User: The target is a TfoX/Sxy family protein from a Thermoleophilia bacterium.

Target sequence: MSPGTGAPEGMRNIGPTTAKWLTEVGIDSPERLRRVGAAEAYRMIKAWRPWDVTLILLWALEGAINDIDWIDVSPERRLELRREVDEVEPD

Starting nanobody, numbered sequentially along the chain: EVQLQASGGGLVQAGGSLRLSCAASRSIASVFLDGWYRQAPGKQRELVASINNLGITQYPDSVKGRFAISRDNAENTVYLQMNSLKPEDTAVYYCNTIEGRARQFWGQGTQVTVSS

Here is the predicted structure of the unmutated complex.
């Protein structure tokens, strides 16, 4: 699969499937993913298609933003991200 | 705020069809996602259809081929066409709209009851 123009496909941890999902929810560049953040991106993908989405995606998004392997996202950061994902929206 | 009003539910025999409507209080032309969910008593709410701003749709296997989501931006309304209904489709159906920053707005539910 070739990377698309401006697509997040070139980011660490982001394969063609995840890049497709990000594009489908309007996160179509690495810059936009960094601006949105991992928790919000995860929530949008989960709302879009919840059936195949696991917490590994959340770690992968965070790692992509910080340019580290998803395995290296610390346990403390993982707890913070899970809390952010589970937050009730203010509106 | 977006106010959503779901309607079109009712009692129908197995094999029948219903069309649900979700009217929005303002324009939905720029939202990222719209979805239909259902919740049966004692069960968790589950997504049964979603549509993005490009018109691409997603469905779980349990309803794929039987349910169709669509959007009418001119009428600020999202529809769910439900065909070949089964008793297991009995639930309260809810619509939602998701704007940027993943803000979700939910409508009140409409009851769908499918008799055998």
């Amino acid at each position: 699969m070739s990377p698309g123009t401006g697509a997040p496909e070139g980011m660490r941890n982001i394969g063609p499937t995840t890049a497709k999902w990000l594009t489908e929810v309007g996160i179509d560049s690495p810059e936009r993913l960094r601006r949105v953040g991992a928790a919000e991106a995860y929530r949008m993908i989960k709302a879009w298609r919840p059936w195949d989405v696991t917490l590994i995606l959340l770690w992968a998004l965070e790692g992509a933003i910080n340019d580290i392997d998803w395995i290296d996202v610390s346990p403390e950061r993982r707890l913070e991200l899970r809390r952010e994902v589970d937050e009730v929206e203010p509106d | 705020e977006v106010q959503l009003q779901a309607s079109g539910g009712g009692l129908v025999q197995a094999g029948g069809s219903l069309r649900l409507s979700c009217a929005a209080s303002r324009s939905i032309a720029s939202v990222f996602l719209d979805g239909w969910y259902r919740q049966a008593p004692g069960k968790q709410r589950e997504l049964v259809a979603s549509i993005n701003n490009l018109g691409i749709t997603q469905y779980p296997d349990s309803v794929k081929g039987r349910f169709a989501i669509s959007r009418d931006n001119a009428e600020n309304t999202v529809y769910l066409q439900m065909n070949s209904l089964k008793p297991e489709d009995t639930a309260v159906y809810y619509c939602n709209t998701i704007e940027g920053r993943a803000r979700q707005f939910w409508g009140q539910g409409t009851q769908v009851t499918v008799s055998s």

Model: All structures and outcomes here are computed predictions, not laboratory measurements.

User: How do Ser50Gly and Thr57Asn, in the binder's CDR2 loop, affect it compared with the starting design?

Model: The variant is predicted to underperform, so the starting design remains the parent. Both replacements remove side-chain atoms or rearrange polar groups, but neither design docks convincingly, so contacts cannot explain the difference.

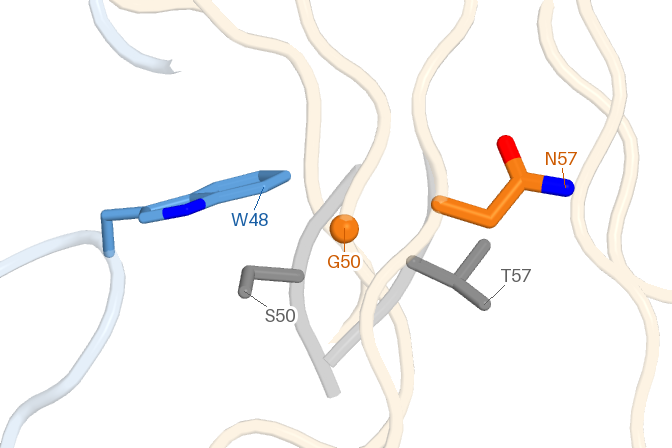
Ser50Gly and Thr57Asn near target Trp48, with old side chains in gray, new ones in orange and target residues in blue. Here and below, any dashes link polar atoms that lie close in one sampled model; only those that persist from model to model count as bonds in the text.

User: Do Ile51Met and Asn52Phe weaken or strengthen association with the target?

Model: They are predicted to weaken it, and are dropped. CDR2 trades a branched side chain for a flexible one and a polar amide for an aromatic ring, and the binding position stays uncertain.

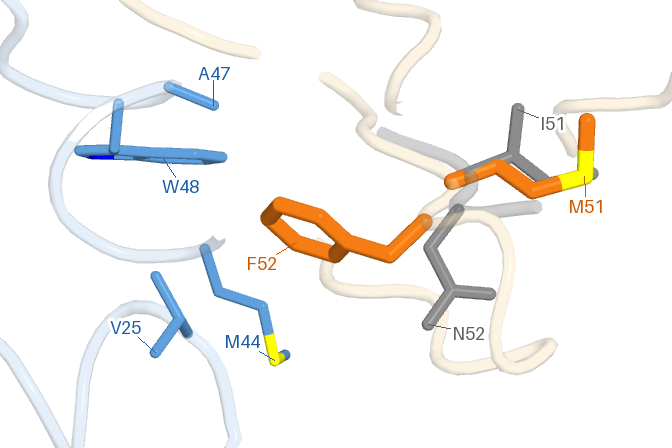
Ile51Met and Asn52Phe with target Val25, Met44, Ala47 and Trp48, the old binder overlaid on the new pose.

User: Are Ser50Phe, Ile51Met and Gln58Phe likely to make the binder stickier?

Model: No, it is predicted to be less sticky, so the parent stays. Aromatic rings can bury a lot of surface, but placing them at these polar CDR2 positions yields no reliable interface to examine.

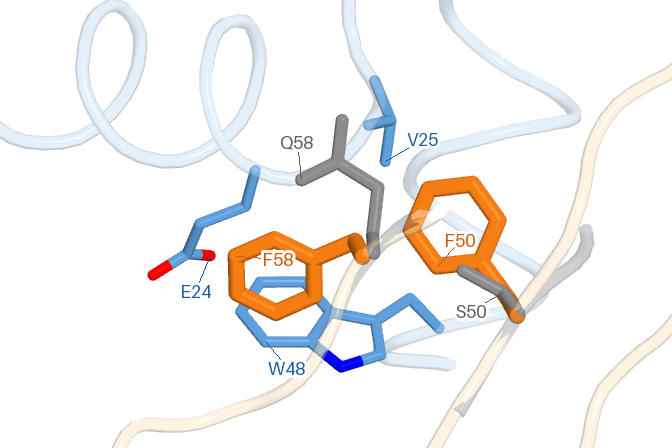
Ser50Phe and Gln58Phe with target Glu24, Val25 and Trp48, the old binder overlaid on the new pose.

User: Evaluate Ser50His in CDR2 together with Phe105Tyr in CDR3.

Model: The pair is expected to do worse than the parent and is set aside. Histidine adds bulk and tyrosine adds a hydroxyl, but the model still cannot place the binder with confidence, leaving the cause open.

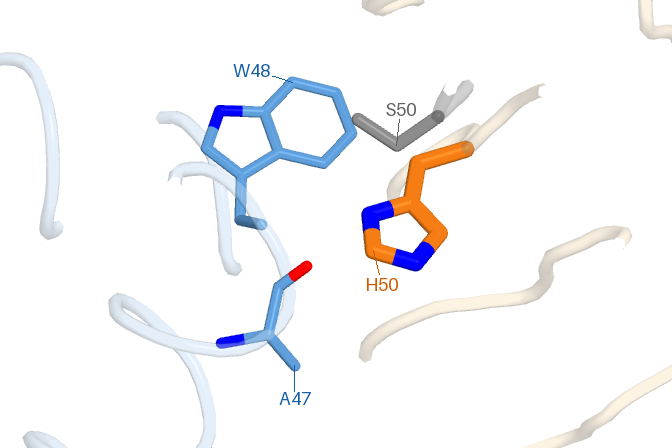
Ser50His beside target Ala47 and Trp48.

User: Do Ile56Leu and Gln58Asn weaken or strengthen the association?

Model: They strengthen it in the prediction, and this variant becomes the parent. A well-defined complex now appears. In CDR2, Leu56 rests against target Glu24 and Trp48, while Asn58 lies against target Trp48 and Trp51 and hydrogen-bonds to the Trp48 backbone.

Leucine branches farther from the backbone than isoleucine, and asparagine is shorter than glutamine, so the pair may fit more closely around target Trp48. Their separate contributions are unknown.

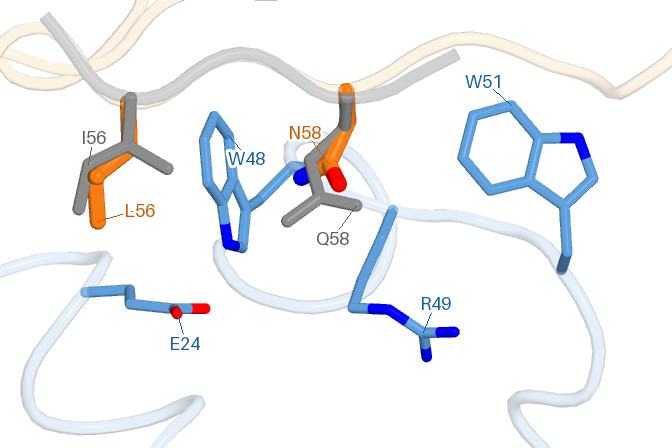
Ile56Leu and Gln58Asn with target Glu24, Trp48, Arg49 and Trp51.

User: Would Phe32Tyr, Leu33Ser and Ala102Ser make it stickier?

Model: No, it is predicted to be far less sticky, and none is kept. In the parent's CDR1, Phe32 sits against target Val25 and Met44, and Leu33 against target Ala47 and Trp48. In CDR3, the Ala102 backbone hydrogen-bonds to target Glu40.

The variant has no dependable docking position. Putting a small, polar serine at 33 plausibly uncovers a hydrophobic patch, though the other replacements could contribute.

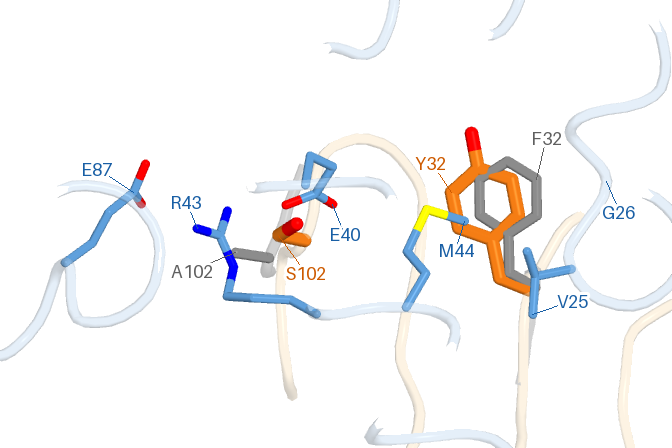
Phe32Tyr and Ala102Ser overlaid on the parent's pose, with target Val25, Glu40, Arg43 and Met44.

User: How does a variant with Leu54Lys, Arg101Gly and Gln104Glu compare with the parent?

Model: It is predicted to fall far short, and is discarded. The parent's Arg101 hydrogen-bonds to the backbone of target Val36 and, through its own backbone, to target Glu40. Leu54 and Gln104 make no consistent contact. The variant no longer docks reliably, but with the charge changing at every replaced position, the loss cannot be pinned on the arginine.

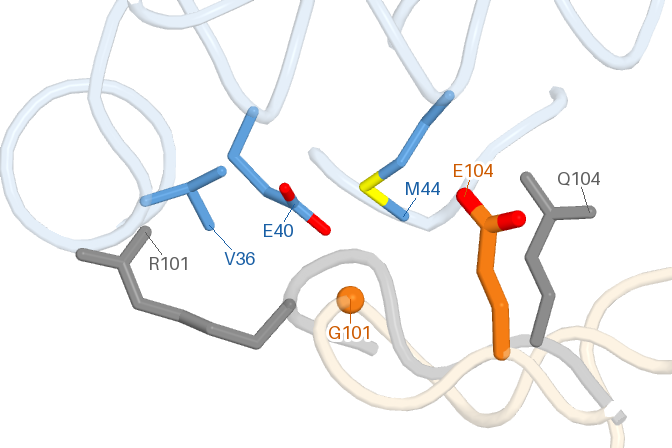
Arg101Gly and Gln104Glu with target Val36, Glu40 and Met44.

User: Do Leu33Met, Glu99Phe, Arg101Gly and Ala102Ser weaken or strengthen binding?

Model: Together they are predicted to strengthen it, and all four pass into the new parent. Met33 keeps leucine's contacts with target Ala47 and Trp48, and position 99 has no stable contact before or after. Gly101 gives up arginine's hydrogen bonds, Ser102 only grazes target Glu40, and Asn58 loses its bond to the target Trp48 backbone.

These contacts don't explain the gain. Flexible methionine might fit the patch better, but nothing isolates it. Arg101, at least, is dispensable in this combination.

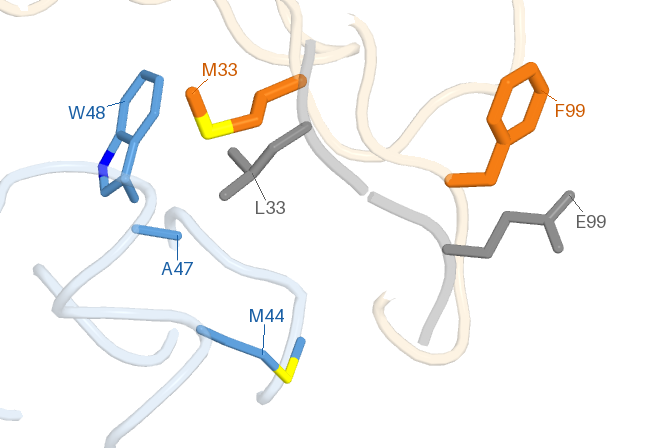
Leu33Met and Glu99Phe with target Met44, Ala47 and Trp48.

User: Are Phe32Asp, Leu56Phe and Tyr59Gln likely to make it stickier?

Model: No, predicted binding is much weaker, so the parent stands. The binder loses its defined placement. Aspartate brings a charge to where Phe32 covers the hydrophobic target Val25 and Met44, which is probably costly. Phenylalanine may also be too bulky for Leu56's spot against target Glu24 and Trp48. Tyr59 only brushes target Trp51, so it has less contact to lose.

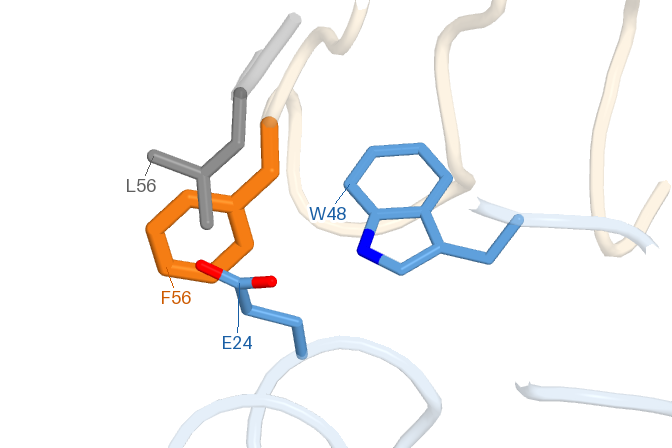
Leu56Phe beside target Glu24 and Trp48.

User: Evaluate Phe32Ser, Asn58Trp and Ser102Tyr against the parent.

Model: This variant is expected to perform far worse and is not kept. No convincing complex forms. Serine cannot cover target Val25 and Met44 as Phe32 does, and tryptophan may crowd the place where Asn58 meets target Trp48 and Trp51. Tyrosine also adds bulk where Ser102 lightly touches target Glu40. Any of these could be responsible.

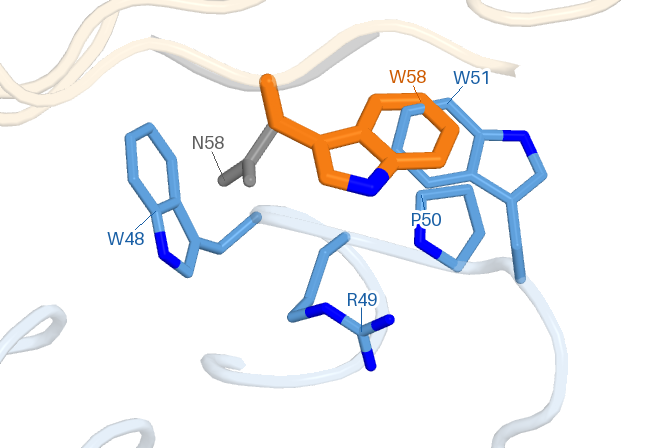
Asn58Trp overlaid on the parent's pose, with target Trp48, Arg49, Pro50 and Trp51.

User: Do Phe32Ile, Asn58Trp and Ser102Ala weaken or strengthen the association?

Model: They weaken it sharply in the model, and the parent is unchanged. Docking again becomes uncertain. Ala102 was compatible with a defined complex earlier, so suspicion falls on the other replacements. Isoleucine is hydrophobic but lacks Phe32's flat ring against target Val25 and Met44, and Trp58 may again be too large beside the target's tryptophans.

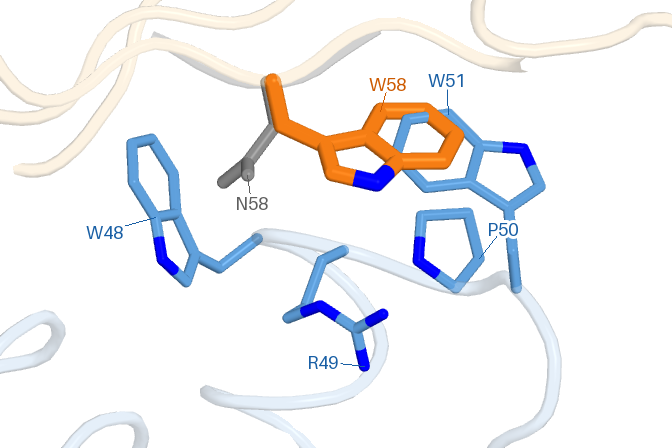
Asn58Trp overlaid on the parent's pose, next to target Trp48, Arg49, Pro50 and Trp51.

User: Would Phe32Tyr, Ser50Ala, Ser102Pro and Gln104Glu make the binder stickier?

Model: No, it is predicted to be less sticky, so these are dropped, although the complex stays well defined. Tyr32 keeps the contacts with target Val25 and Met44 and adds a hydrogen bond to the Met44 backbone. Asn58 gains bonds to target Arg49 and the Trp48 backbone.

However, Ala50 still touches target Trp48 but cannot make serine's hydrogen bond to its backbone, and Pro102 loses the light touch on target Glu40. Position 104 stays out of steady contact. The missing Ser50 hydroxyl is a plausible cause, though not an isolated one.

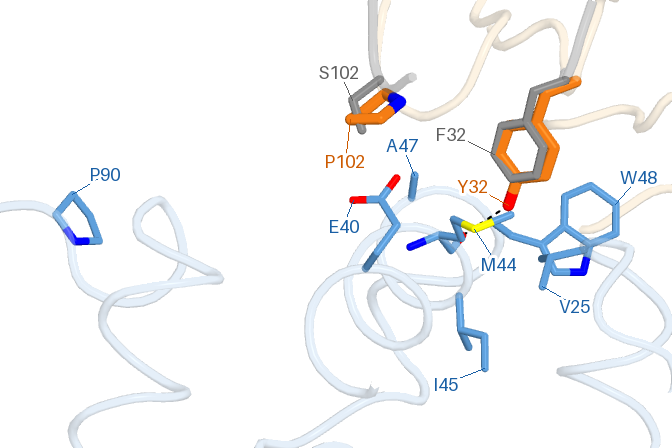
Phe32Tyr and Ser102Pro with nearby target residues including Val25, Glu40 and Met44.

User: How do Met33Leu, Asn53Leu, Leu54Asn and Gln104Ser compare with the parent?

Model: They are predicted to underperform it by a wide margin, and are left behind. Leu33 touches target Ala47 and Trp48 just as Met33 does, and the other positions have no lasting contact in either design. The result fits a preference for methionine at 33, but the contacts don't account for it.

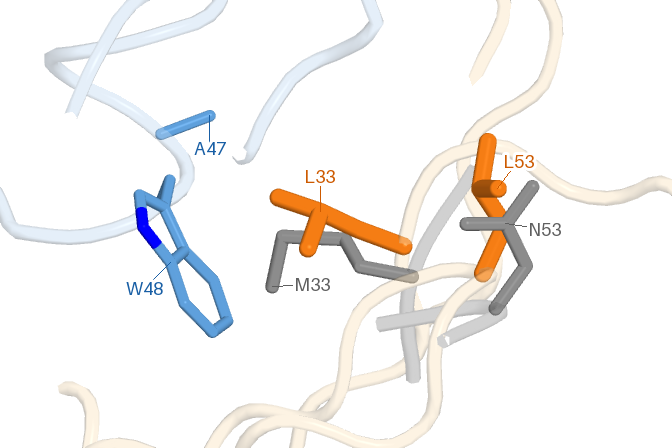
Met33Leu and Asn53Leu with target Ala47 and Trp48.

User: Do Val31Ala, Ile98Leu and Gly100Val weaken or strengthen binding?

Model: They are expected to strengthen it, making this variant the parent. In CDR3, Gly100 has no steady contact, whereas Val100 nestles against target Met44. The backbones of Gly101 and Ser102 now hydrogen-bond to target Glu40, and Asn58 regains its bond to the target Trp48 backbone.

Position 31 in CDR1 still makes no regular contact, and Leu98 skims target Ala47 as isoleucine did. Valine may both cover hydrophobic surface and stiffen the loop, though the gain belongs to the set.

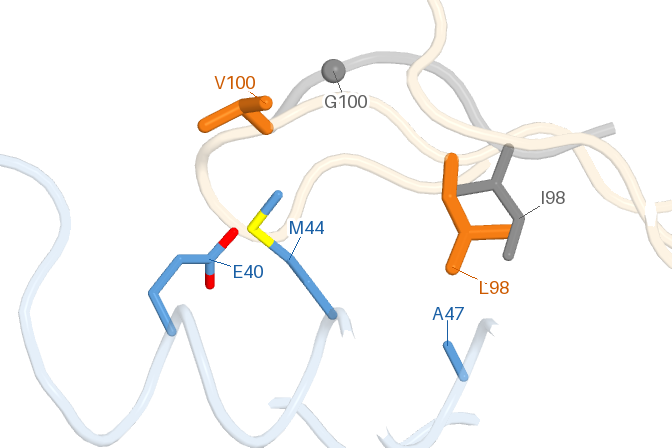
Gly100Val and Ile98Leu with target Glu40, Met44 and Ala47.

User: Are Asn53Gln and Leu54Asn likely to make it stickier?

Model: Yes, it is predicted to be stickier, and both join the parent. Neither CDR2 position contacts the target consistently before or after, and Ser102 loses its hydrogen bonds to target Glu40 and Arg43, so contacts offer no explanation. An effect on loop shape is possible. Leu54Asn also appeared in a much poorer variant, so its value may depend on the accompanying replacements.

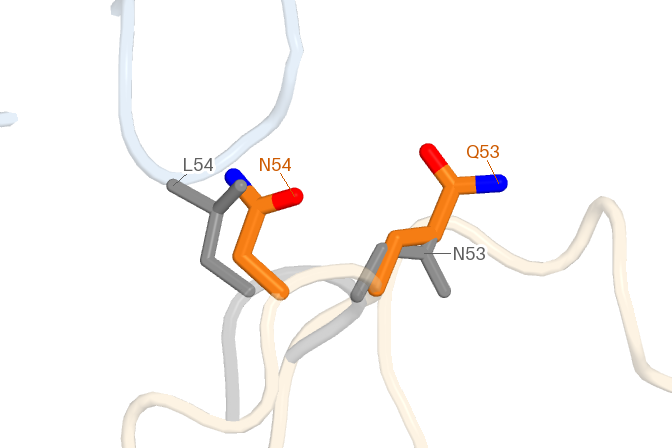
Asn53Gln and Leu54Asn, with no target residue close enough to be drawn.

User: Evaluate Phe32Leu and Leu56Ile against the parent.

Model: The variant is predicted to do far worse and is not adopted. Both replacements stay hydrophobic, yet the binder no longer settles into a credible position. Leucine lacks the ring that Phe32 lays against target Val25 and Met44, and isoleucine shifts the branch point where Leu56 meets target Glu24 and Trp48. Shape probably matters at one or both sites.

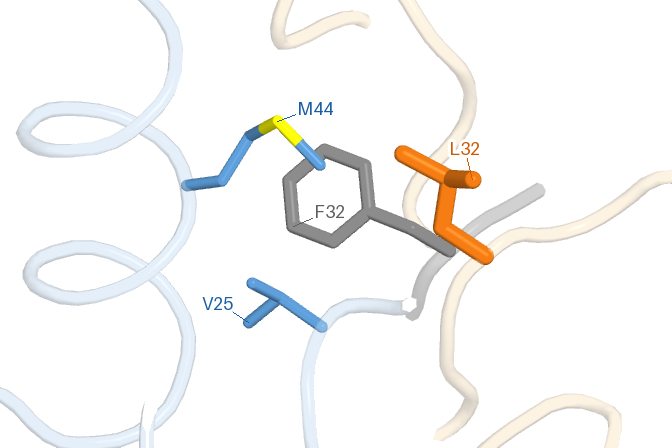
Phe32Leu beside target Val25 and Met44.

User: Which design is best overall, and what does this target want from a binder?

Model: The best is the parent formed by adding Asn53Gln and Leu54Asn. It has a confidently modelled interface and is predicted to bind far better than the starting design.

Final sequence: EVQLQASGGGLVQAGGSLRLSCAASRSIASAFMDGWYRQAPGKQRELVASINQNGLTNYPDSVKGRFAISRDNAENTVYLQMNSLKPEDTAVYYCNTLFVGSRQFWGQGTQVTVSS

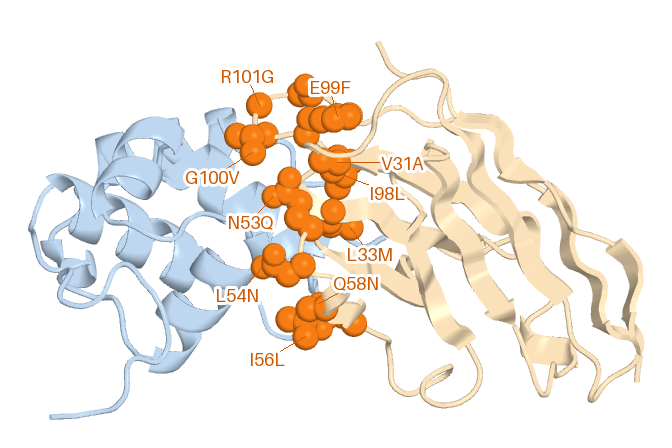
The whole final complex, with the target in pale blue, the binder in pale orange and side chains that differ from the start as orange spheres.

The predictions favor close hydrophobic cover of the target's helical surface. Binder position 32 suits an aromatic ring against target Val25 and Met44: phenylalanine does best, and tyrosine can preserve the complex. Met33 covers target Ala47 and Trp48, Leu56 meets target Glu24 and Trp48, and Val100 adds cover on target Met44. Framework residues Leu47 and Pro60, never varied, rest on target Trp51, with Leu47 also reaching target Pro50.

Around this core, the predictions favor small polar side chains that reach the target's backbone. Binder Ser50 and Asn58 bond to the backbone of target Trp48 and Asn52 to that of target Glu24, all while lying against Trp48. The backbone of binder Gly101 bonds to target Glu40.

They disfavor non-aromatic residues at binder position 32, serine at 33, isoleucine or phenylalanine at 56, large rings at 52 or 58, and replacing Ser50. Each of these was tried alongside other replacements, so the preferences are inferences. Extra hydrogen bonds alone are a poor guide, since some variants lose them and still improve in predicted binding.